Biochemist: The target is a flavodoxin-like domain-containing protein from Eubacteriales: MKTAFVFYSYTGKTRALAEKRAGKEQAELIEIKEKKRRSTVAAYVLGSLAARRQKRAEIEPVAADFADYDKIVVAVPLWAGFPAPAFNSILELLPRGAKVELIITSGSGNSTGSREKTMALAASKGVQIVSYEDVKTAE

The starting design is this nanobody: QVQLVESGGALVQPGGSLRLSCAASGFTISDHLMRWYRQAPGKEREWVAGMFPGDGSTSYEDSVKGRFTISRDDARNTVYLQMNSLKPEDTAVYYCNVQINGNYWGQGTQVTVSS

Predicted structure:
Amino acid sequence: MKTAFVFYSYTGKTRALAEKRAGKEQAELIEIKEKKRRSTVAAYVLGSLAARRQKRAEIEPVAADFADYDKIVVAVPLWAGFPAPAFNSILELLPRGAKVELIITSGSGNSTGSREKTMALAASKGVQIVSYEDVKTAE
Amino acid sequence: QVQLVESGGALVQPGGSLRLSCAASGFTISDHLMRWYRQAPGKEREWVAGMFPGDGSTSYEDSVKGRFTISRDDARNTVYLQMNSLKPEDTAVYYCNVQINGNYWGQGTQVTVSS
Repeated sequence: MKTAFVFYSYTGKTRALAEKRAGKEQAELIEIKEKKRRSTVAAYVLGSLAARRQKRAEIEPVAADFADYDKIVVAVPLWAGFPAPAFNSILELLPRGAKVELIITSGSGNSTGSREKTMALAASKGVQIVSYEDVKTAE
Repeated sequence: QVQLVESGGALVQPGGSLRLSCAASGFTISDHLMRWYRQAPGKEREWVAGMFPGDGSTSYEDSVKGRFTISRDDARNTVYLQMNSLKPEDTAVYYCNVQINGNYWGQGTQVTVSS
């Protein structure tokens, strides 16, 4: 089984989680980076607005071909109750029919307010979220 | 062409220290995710520590955090695992690993912690 563990991290908390989880599974770890790092203020104000509107982030090119993997895990932080904009960019990279295990990191450990919209967005891109986990972090 | 050669495994007493080395060839270690794993008898191989490409930020398995340190020497193309305050539970074969479009493994080096 070939597993891709794809993540976006702003403060490094999701990155630490991702390596630990991917290390245990011996998964290939793929970090998604925005082309331009947001300042703390931009993340709280503009990034949160973009997340609630489910907009994409501009991300660095990703060389991986996700059709080559049997299992795809995605980990991203929660911004103002929604997955960070990079999540919406990740969905655009995934092949139609992809099955995804989703991990949402947050200080509260609670993303239920956006879960339905997140599931719907993934489905609209042909992506099936087969597992959904909230993880509490200080991110 | 990718090669990883571990060395430094030994028999040590509980509370002792040991430094493992992983000499790499066929790639540049700072460009790729470098990891240490270990496998104790009758157990599955488990992740111990990792170092990200570029900035070299590190992560550790909870049971070794504060006792083990992963580091690298880019000039020698070598990754290290400094192991302090060793416990019998740390007894295992230790493997170096690199992620380059898939995983490559060294042969492993035996660490035994016993009085």

How does it sit on the target?

Structural biologist: Structures and outcomes alike are computed predictions, with nothing measured in a lab. Numbering is sequential along each chain, not by an antibody scheme.

The nanobody lies across a helix and the adjoining loop and strand. In CDR2, Phe52 rests on target Phe7, Arg15, Glu19 and Leu29, while Asp55 and Ser57 engage target Arg15. Framework Trp47, Tyr37 and Trp105 cover the helix and loop, and Asp62 pairs with target Lys20. Binder Arg35 and Gln99 hydrogen-bond to the backbone of target Ala27 and Leu29, respectively.

Biochemist: The first step is Ser59→Ile with Gly102→Pro. Rate it as positive, negative or null for affinity.

Structural biologist: Ser59 in CDR2 touches target Glu19, and the backbone of Gly102 in CDR3 hydrogen-bonds to target Glu28. Strongly positive, by prediction, so this becomes the incumbent, the design that further edits build on. Ile59 spreads over target Ala16, Glu19 and Lys20, while Pro102 makes no lasting contact. Isoleucine probably suits the alanine and the hydrocarbon stems of its charged neighbours, though neither edit is tested alone.

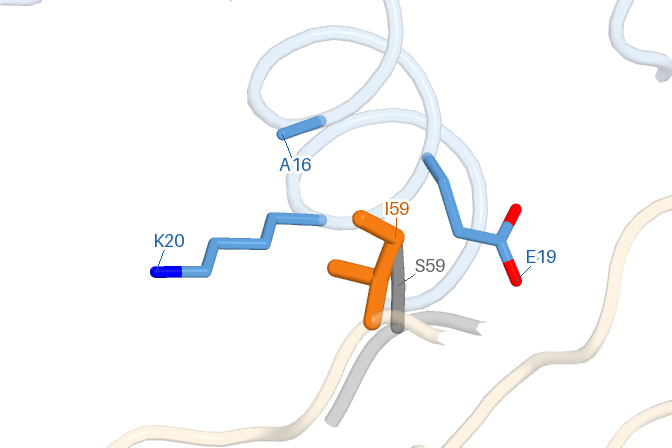
Ser59→Ile beside target Ala16, Glu19 and Lys20, with the old side chain gray, the new one orange and target residues blue. Each close-up shows one of several predicted models, with close polar atoms joined by dashes; the text follows the consensus of the predictions, so the two can differ.

Biochemist: How do Phe52→Gln, Ile59→Ser and Asn101→Gly change binding?

Structural biologist: Phe52 meets target Arg15, Glu19 and Leu29, Ile59 covers its helix patch, and Asn101 in CDR3 grazes target Glu28. The edits sharply erode predicted binding, and the incumbent stays. No reliable pose emerges, plausibly because two hydrophobic contacts turn polar at once.

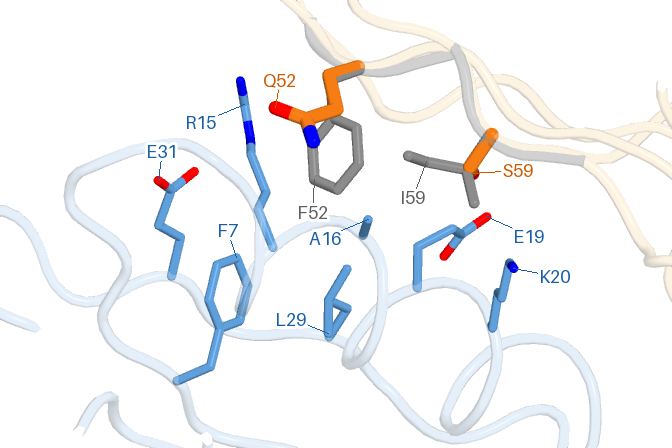
Phe52→Gln and Ile59→Ser, overlaid on the earlier pose, near target Arg15, Ala16, Glu19 and Leu29.

Biochemist: Does the variant with Gly54→Ser and Ile59→Ser retain less affinity than the incumbent?

Structural biologist: Gly54 in CDR2 has no stable contact, while Ile59 lies on target Ala16, Glu19 and Lys20. Yes, it is predicted to retain far less, and is dropped. Ser54 finds no partner and Ser59 reaches only target Glu19. Elsewhere, Arg35 gains a hydrogen bond to target Ala27, but Tyr37 loses its packing against target Gly23, and Lys65 nears the like-charged target Lys20. The shrunken contact at 59 is the likeliest cause.

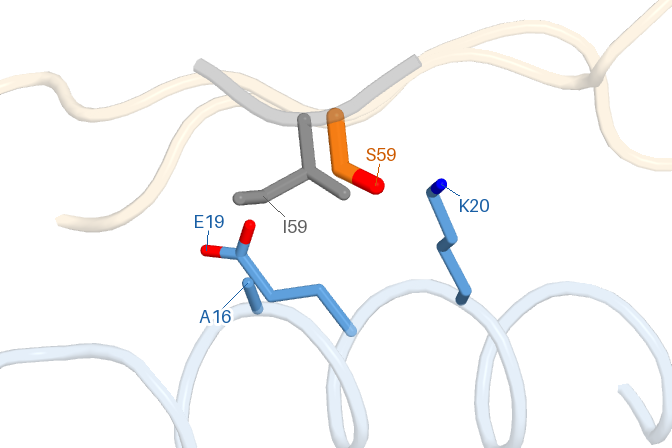
Ile59→Ser beside target Ala16, Glu19 and Lys20.

Biochemist: Can Leu33→Phe with Ser57→Trp out-bind the incumbent?

Structural biologist: Leu33 in CDR1 sits against target Glu19 and Leu29, and Ser57 hydrogen-bonds to target Arg15. No, it is predicted to fall far short. Without a dependable pose, I can only suggest that the larger rings crowd the interface, and that the serine hydroxyl is missed.

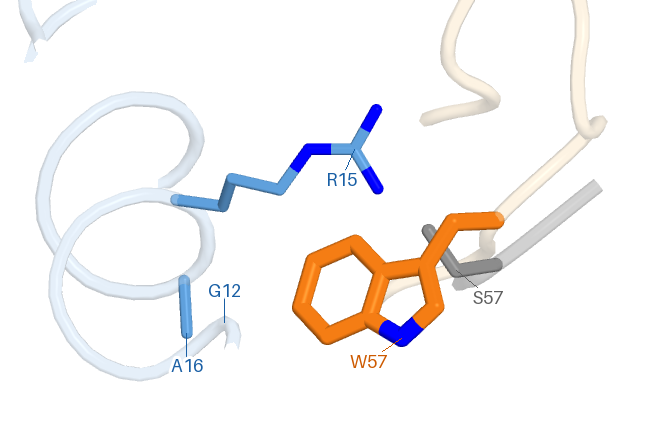
Ser57→Trp beside target Gly12, Arg15 and Ala16.

Biochemist: How would you rate Arg35→Asp, Ile59→Glu and Gln99→Lys for affinity?

Structural biologist: In the incumbent, Arg35 of CDR1 forms a salt bridge with target Glu19, which Ile59 also touches. Gln99 of CDR3 lies along target Glu28 and Leu29. Strongly negative, the prediction says, and the binder has no clear placement. Two new carboxylates near target Glu19 would probably repel it.

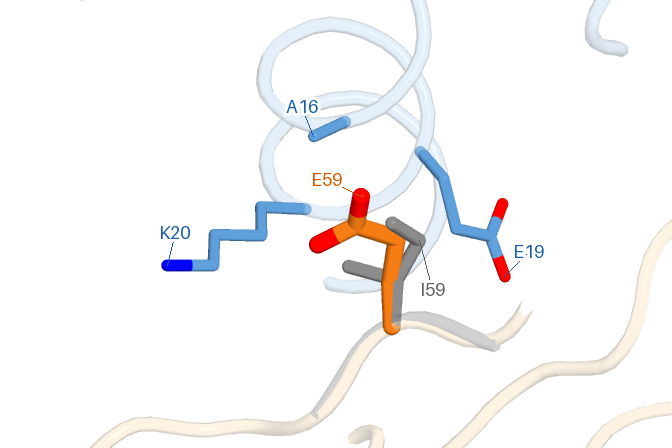
Ile59→Glu, overlaid on the earlier pose, near target Ala16, Glu19 and Lys20.

Biochemist: Explain briefly how Arg35→Thr with Asn101→Tyr changes binding.

Structural biologist: Arg35 pairs with target Glu19, and Asn101 only brushes target Glu28. The pair greatly erodes modelled binding, so neither is kept. The pose is uncertain, but threonine has neither the charge nor the reach for that salt bridge, which may explain the loss.

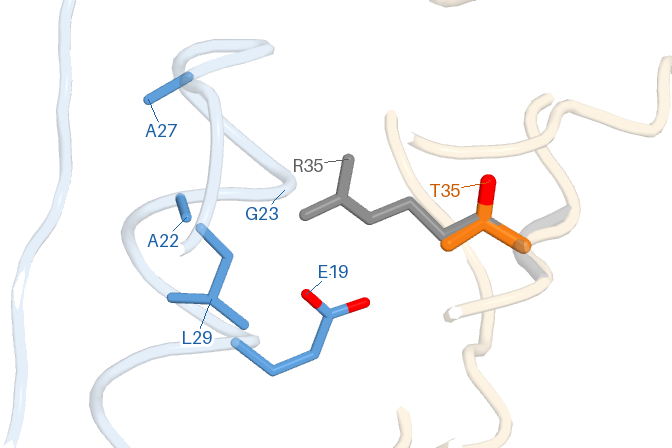
Arg35→Thr, overlaid on the earlier pose, near target Glu19, Gly23 and Ala27.

Biochemist: With Thr28→Ser and Gly54→Asp, does the binder retain less affinity?

Structural biologist: Neither Thr28 in CDR1 nor Gly54 holds a target contact. No, it is predicted to hold more, and becomes the incumbent. Ser28 stays out of contact, while Asp54 forms salt bridges with target Arg15 and Lys33. Those attractions probably outweigh its closeness to the acidic target Glu31.

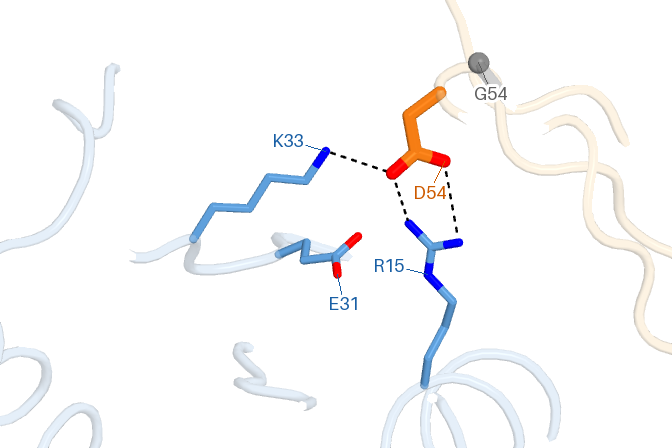
Gly54→Asp beside target Arg15, Glu31 and Lys33.

Biochemist: Can Phe52→Leu with Asp54→Ser out-bind this incumbent?

Structural biologist: Phe52 nestles among target Phe7, Arg15, Glu19 and Leu29, and Asp54 has its new salt bridges. No, computed binding falls well short, with no trustworthy pose. Leucine may fill the ring's space poorly, and serine removes the charge, but their effects cannot be separated.

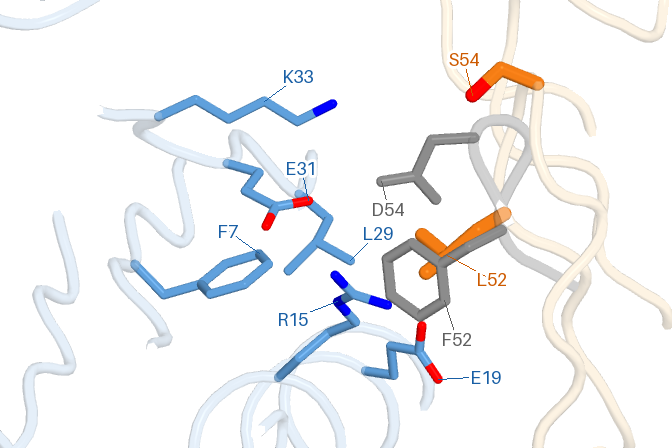
Phe52→Leu and Asp54→Ser near target Phe7, Arg15, Leu29 and Lys33.

Biochemist: Is Leu33→Phe with Asp54→Gly positive, negative or null?

Structural biologist: Leu33 touches target Leu29, and Asp54 pairs with target Arg15 and Lys33. Strongly negative for predicted affinity, so the incumbent stands. Phe33 still meets target Leu29, while Gly54 engages nothing. The lost salt bridges are the visible difference, though the bulkier ring may also cost something.

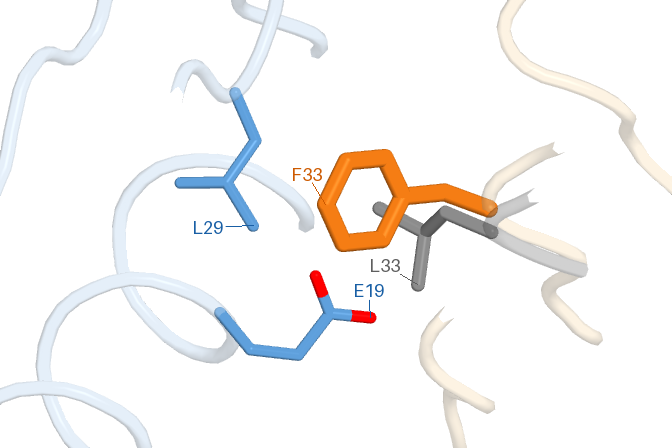
Leu33→Phe beside target Glu19 and Leu29.

Biochemist: What do Arg35→Pro and Ser57→Asp do to binding?

Structural biologist: Arg35 bridges to target Glu19, and Ser57 hydrogen-bonds to target Arg15. They are expected to erode it severely, and no pose is convincing. Proline removes the charge and may distort the binder's strand, so this says little about aspartate at 57.

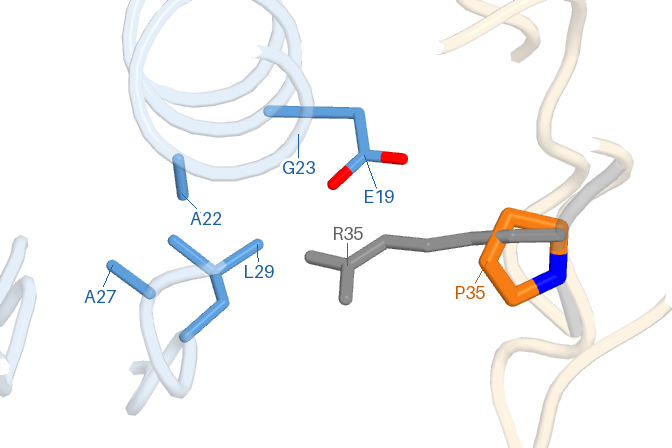
Arg35→Pro, overlaid on the earlier pose, near target Glu19, Gly23 and Ala27.

Biochemist: Does a variant with Gly50→Tyr and Gln99→Phe retain less affinity?

Structural biologist: Gly50 in CDR2 just skims target Glu19. Gln99 rests on target Glu28 and Leu29, hydrogen-bonding to the latter's backbone. Yes, far less by prediction, and its placement is unresolved. Tyrosine may not fit where glycine sits, and phenylalanine's side chain cannot make glutamine's hydrogen bond.

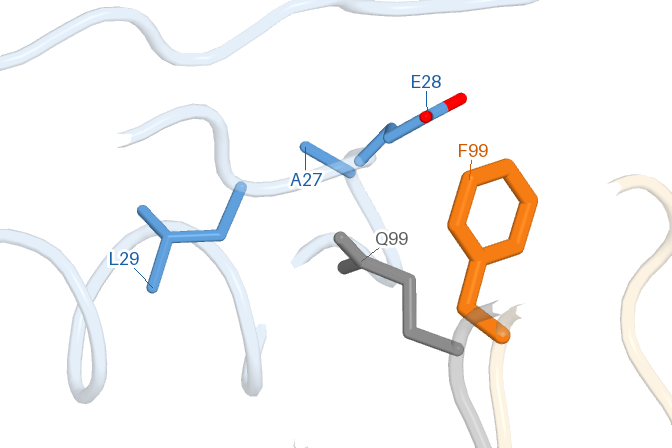
Gln99→Phe, overlaid on the earlier pose, near target Ala27, Glu28 and Leu29.

Biochemist: Can Asp54→Pro with Asn101→Gly out-bind the incumbent?

Structural biologist: Asp54 engages target Arg15 and Lys33, and Asn101 now leans on target Glu28. No, it falls far short in the prediction, without a settled pose. Besides removing those side chains, proline and glycine could change the shapes of both loops.

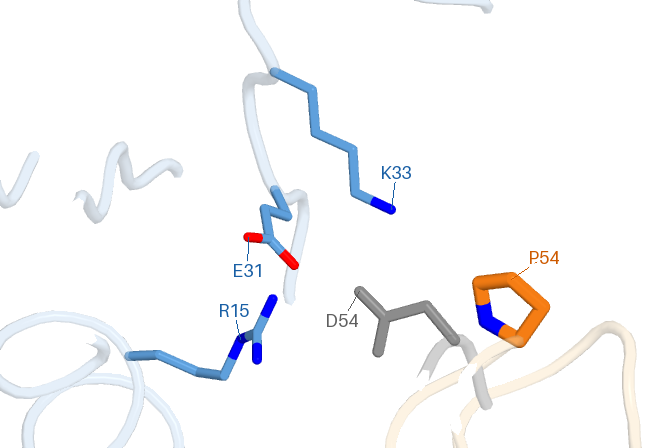
Asp54→Pro beside target Arg15, Glu31 and Lys33.

Biochemist: Rate the step combining Asp31→Lys, Pro102→Gly and Asn103→Leu.

Structural biologist: In the incumbent, Asp31 of CDR1 and Pro102 and Asn103 of CDR3 all lack persistent contacts. Positive for predicted affinity, and all three edits enter the incumbent. Gly102 recovers its backbone hydrogen bond to target Glu28, Leu103 lies against target Gln26 and Glu28, and Lys31 has no partner. Arg35 gains a bond to the backbone of target Ala27, while Asp54 loses both its bridge to target Arg15 and its closeness to target Glu31. A better-seated CDR3 is the likely reason, though no single edit can take the credit.

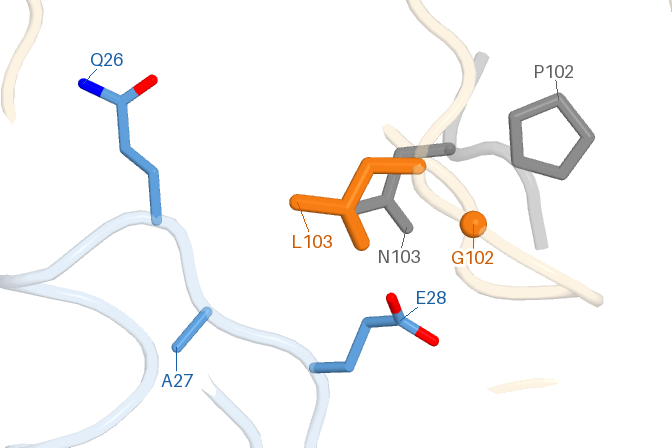
Asn103→Leu and Pro102→Gly beside target Gln26, Ala27 and Glu28.

Biochemist: How does Leu33→Asp with Phe52→Leu change binding?

Structural biologist: Both old residues touch target Glu19 and Leu29, and Phe52 also reaches target Phe7 and Arg15. It erodes computed binding heavily, leaving no credible pose. Aspartate probably suits neither the target's leucine nor its glutamate, and the aromatic ring is gone too.

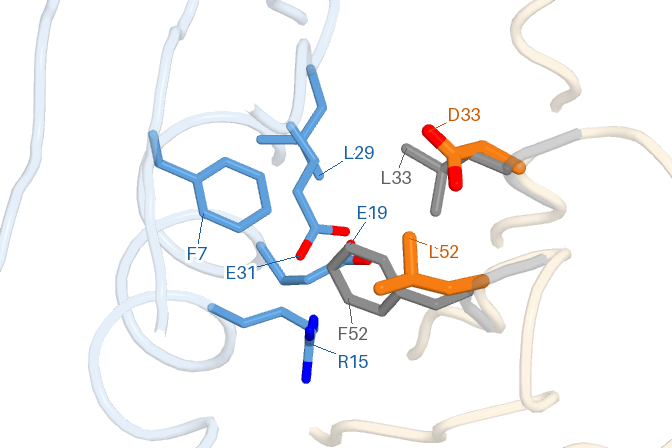
Phe52→Leu and Leu33→Asp near target Phe7, Arg15, Glu19 and Leu29.

Biochemist: Does Arg35→Ser with Phe52→Val retain less affinity than the incumbent?

Structural biologist: Arg35 holds target Glu19 and the Ala27 backbone, and Phe52 occupies its usual patch. Yes, it is predicted to retain much less. There is no firm pose to inspect, but both replacements are probably too short to reach the old partners.

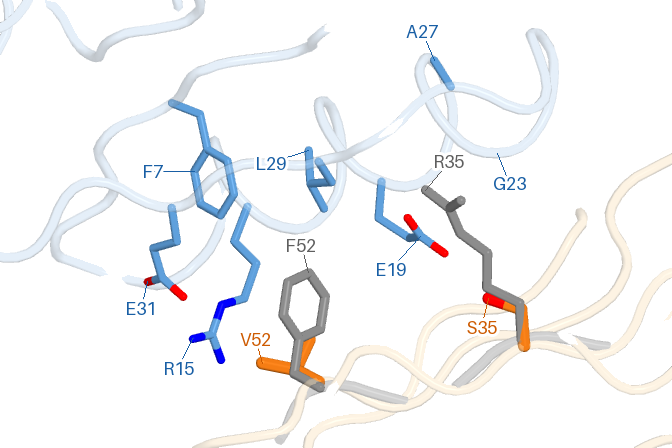
Phe52→Val and Arg35→Ser, overlaid on the earlier pose, near target Phe7, Glu19, Ala27 and Leu29.

Biochemist: Can Ser57→Thr with Ile59→Pro out-bind the incumbent?

Structural biologist: Ser57 hydrogen-bonds to target Arg15, and Ile59 spans target Ala16, Glu19 and Lys20. No, it is predicted to fall short. Thr57 hardly reaches target Arg15, and Pro59 lets go of target Ala16. Gly102 also loses its hydrogen bond. Arg35 adds packing against target Glu19, and Asp54 regains target Arg15 while again nearing target Glu31. The losses apparently outweigh the gains.

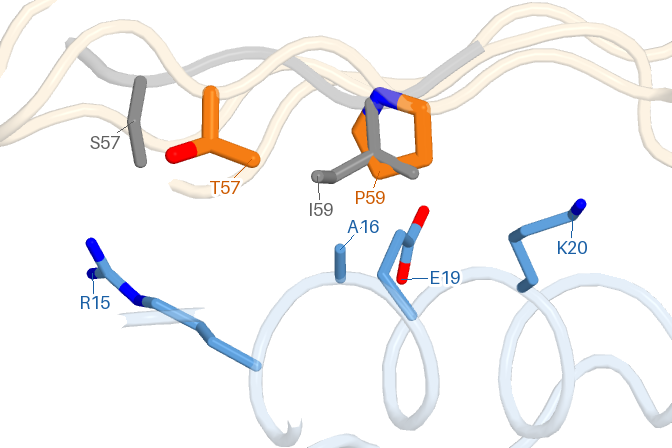
Ile59→Pro and Ser57→Thr beside target Arg15, Ala16, Glu19 and Lys20.

Biochemist: Which design is best overall?

Structural biologist: It carries Thr28→Ser, Asp31→Lys, Gly54→Asp, Ser59→Ile and Asn103→Leu, with glycine restored at 102. It is predicted to bind far better than the start, with a confidently modelled interface.

Its sequence is: QVQLVESGGALVQPGGSLRLSCAASGFSISKHLMRWYRQAPGKEREWVAGMFPDDGSTIYEDSVKGRFTISRDDARNTVYLQMNSLKPEDTAVYYCNVQINGLYWGQGTQVTVSS

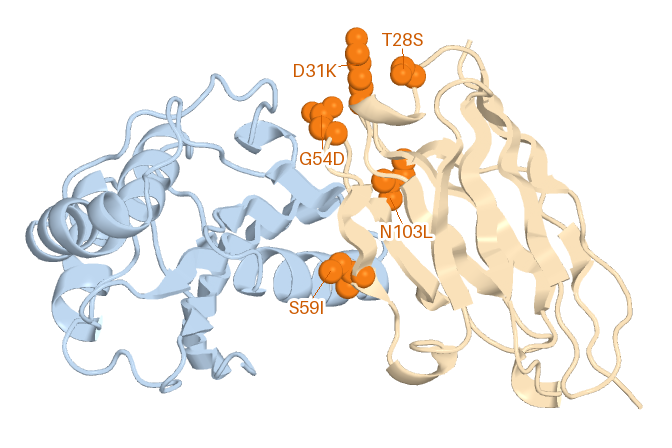
The final complex, with the target pale blue, the binder pale orange and side chains that differ from the start as orange spheres.

Biochemist: What does this target want from a binder?

Structural biologist: The predictions favor hydrophobic cover over the helix and strand, from aromatic Phe52 and aliphatic Leu33, Ile59 and Leu103, backed by the unedited Tyr37, Trp47 and Trp105. They also favor well-placed polar groups: long, positive Arg35 for target Glu19, small Ser57 and acidic Asp55 for target Arg15, Asp62 for target Lys20, and Gln99 and Gly102 for hydrogen bonds to the strand. Aspartate looks useful at 54, although it is not among the final design's steady contacts.

They disfavor shortening Arg35, replacing the Phe52 ring, putting acids near target Glu19, returning 59 to serine, and adding bulky rings at 33, 50, 57 or 99. Because every step combines edits, each of these preferences remains an inference.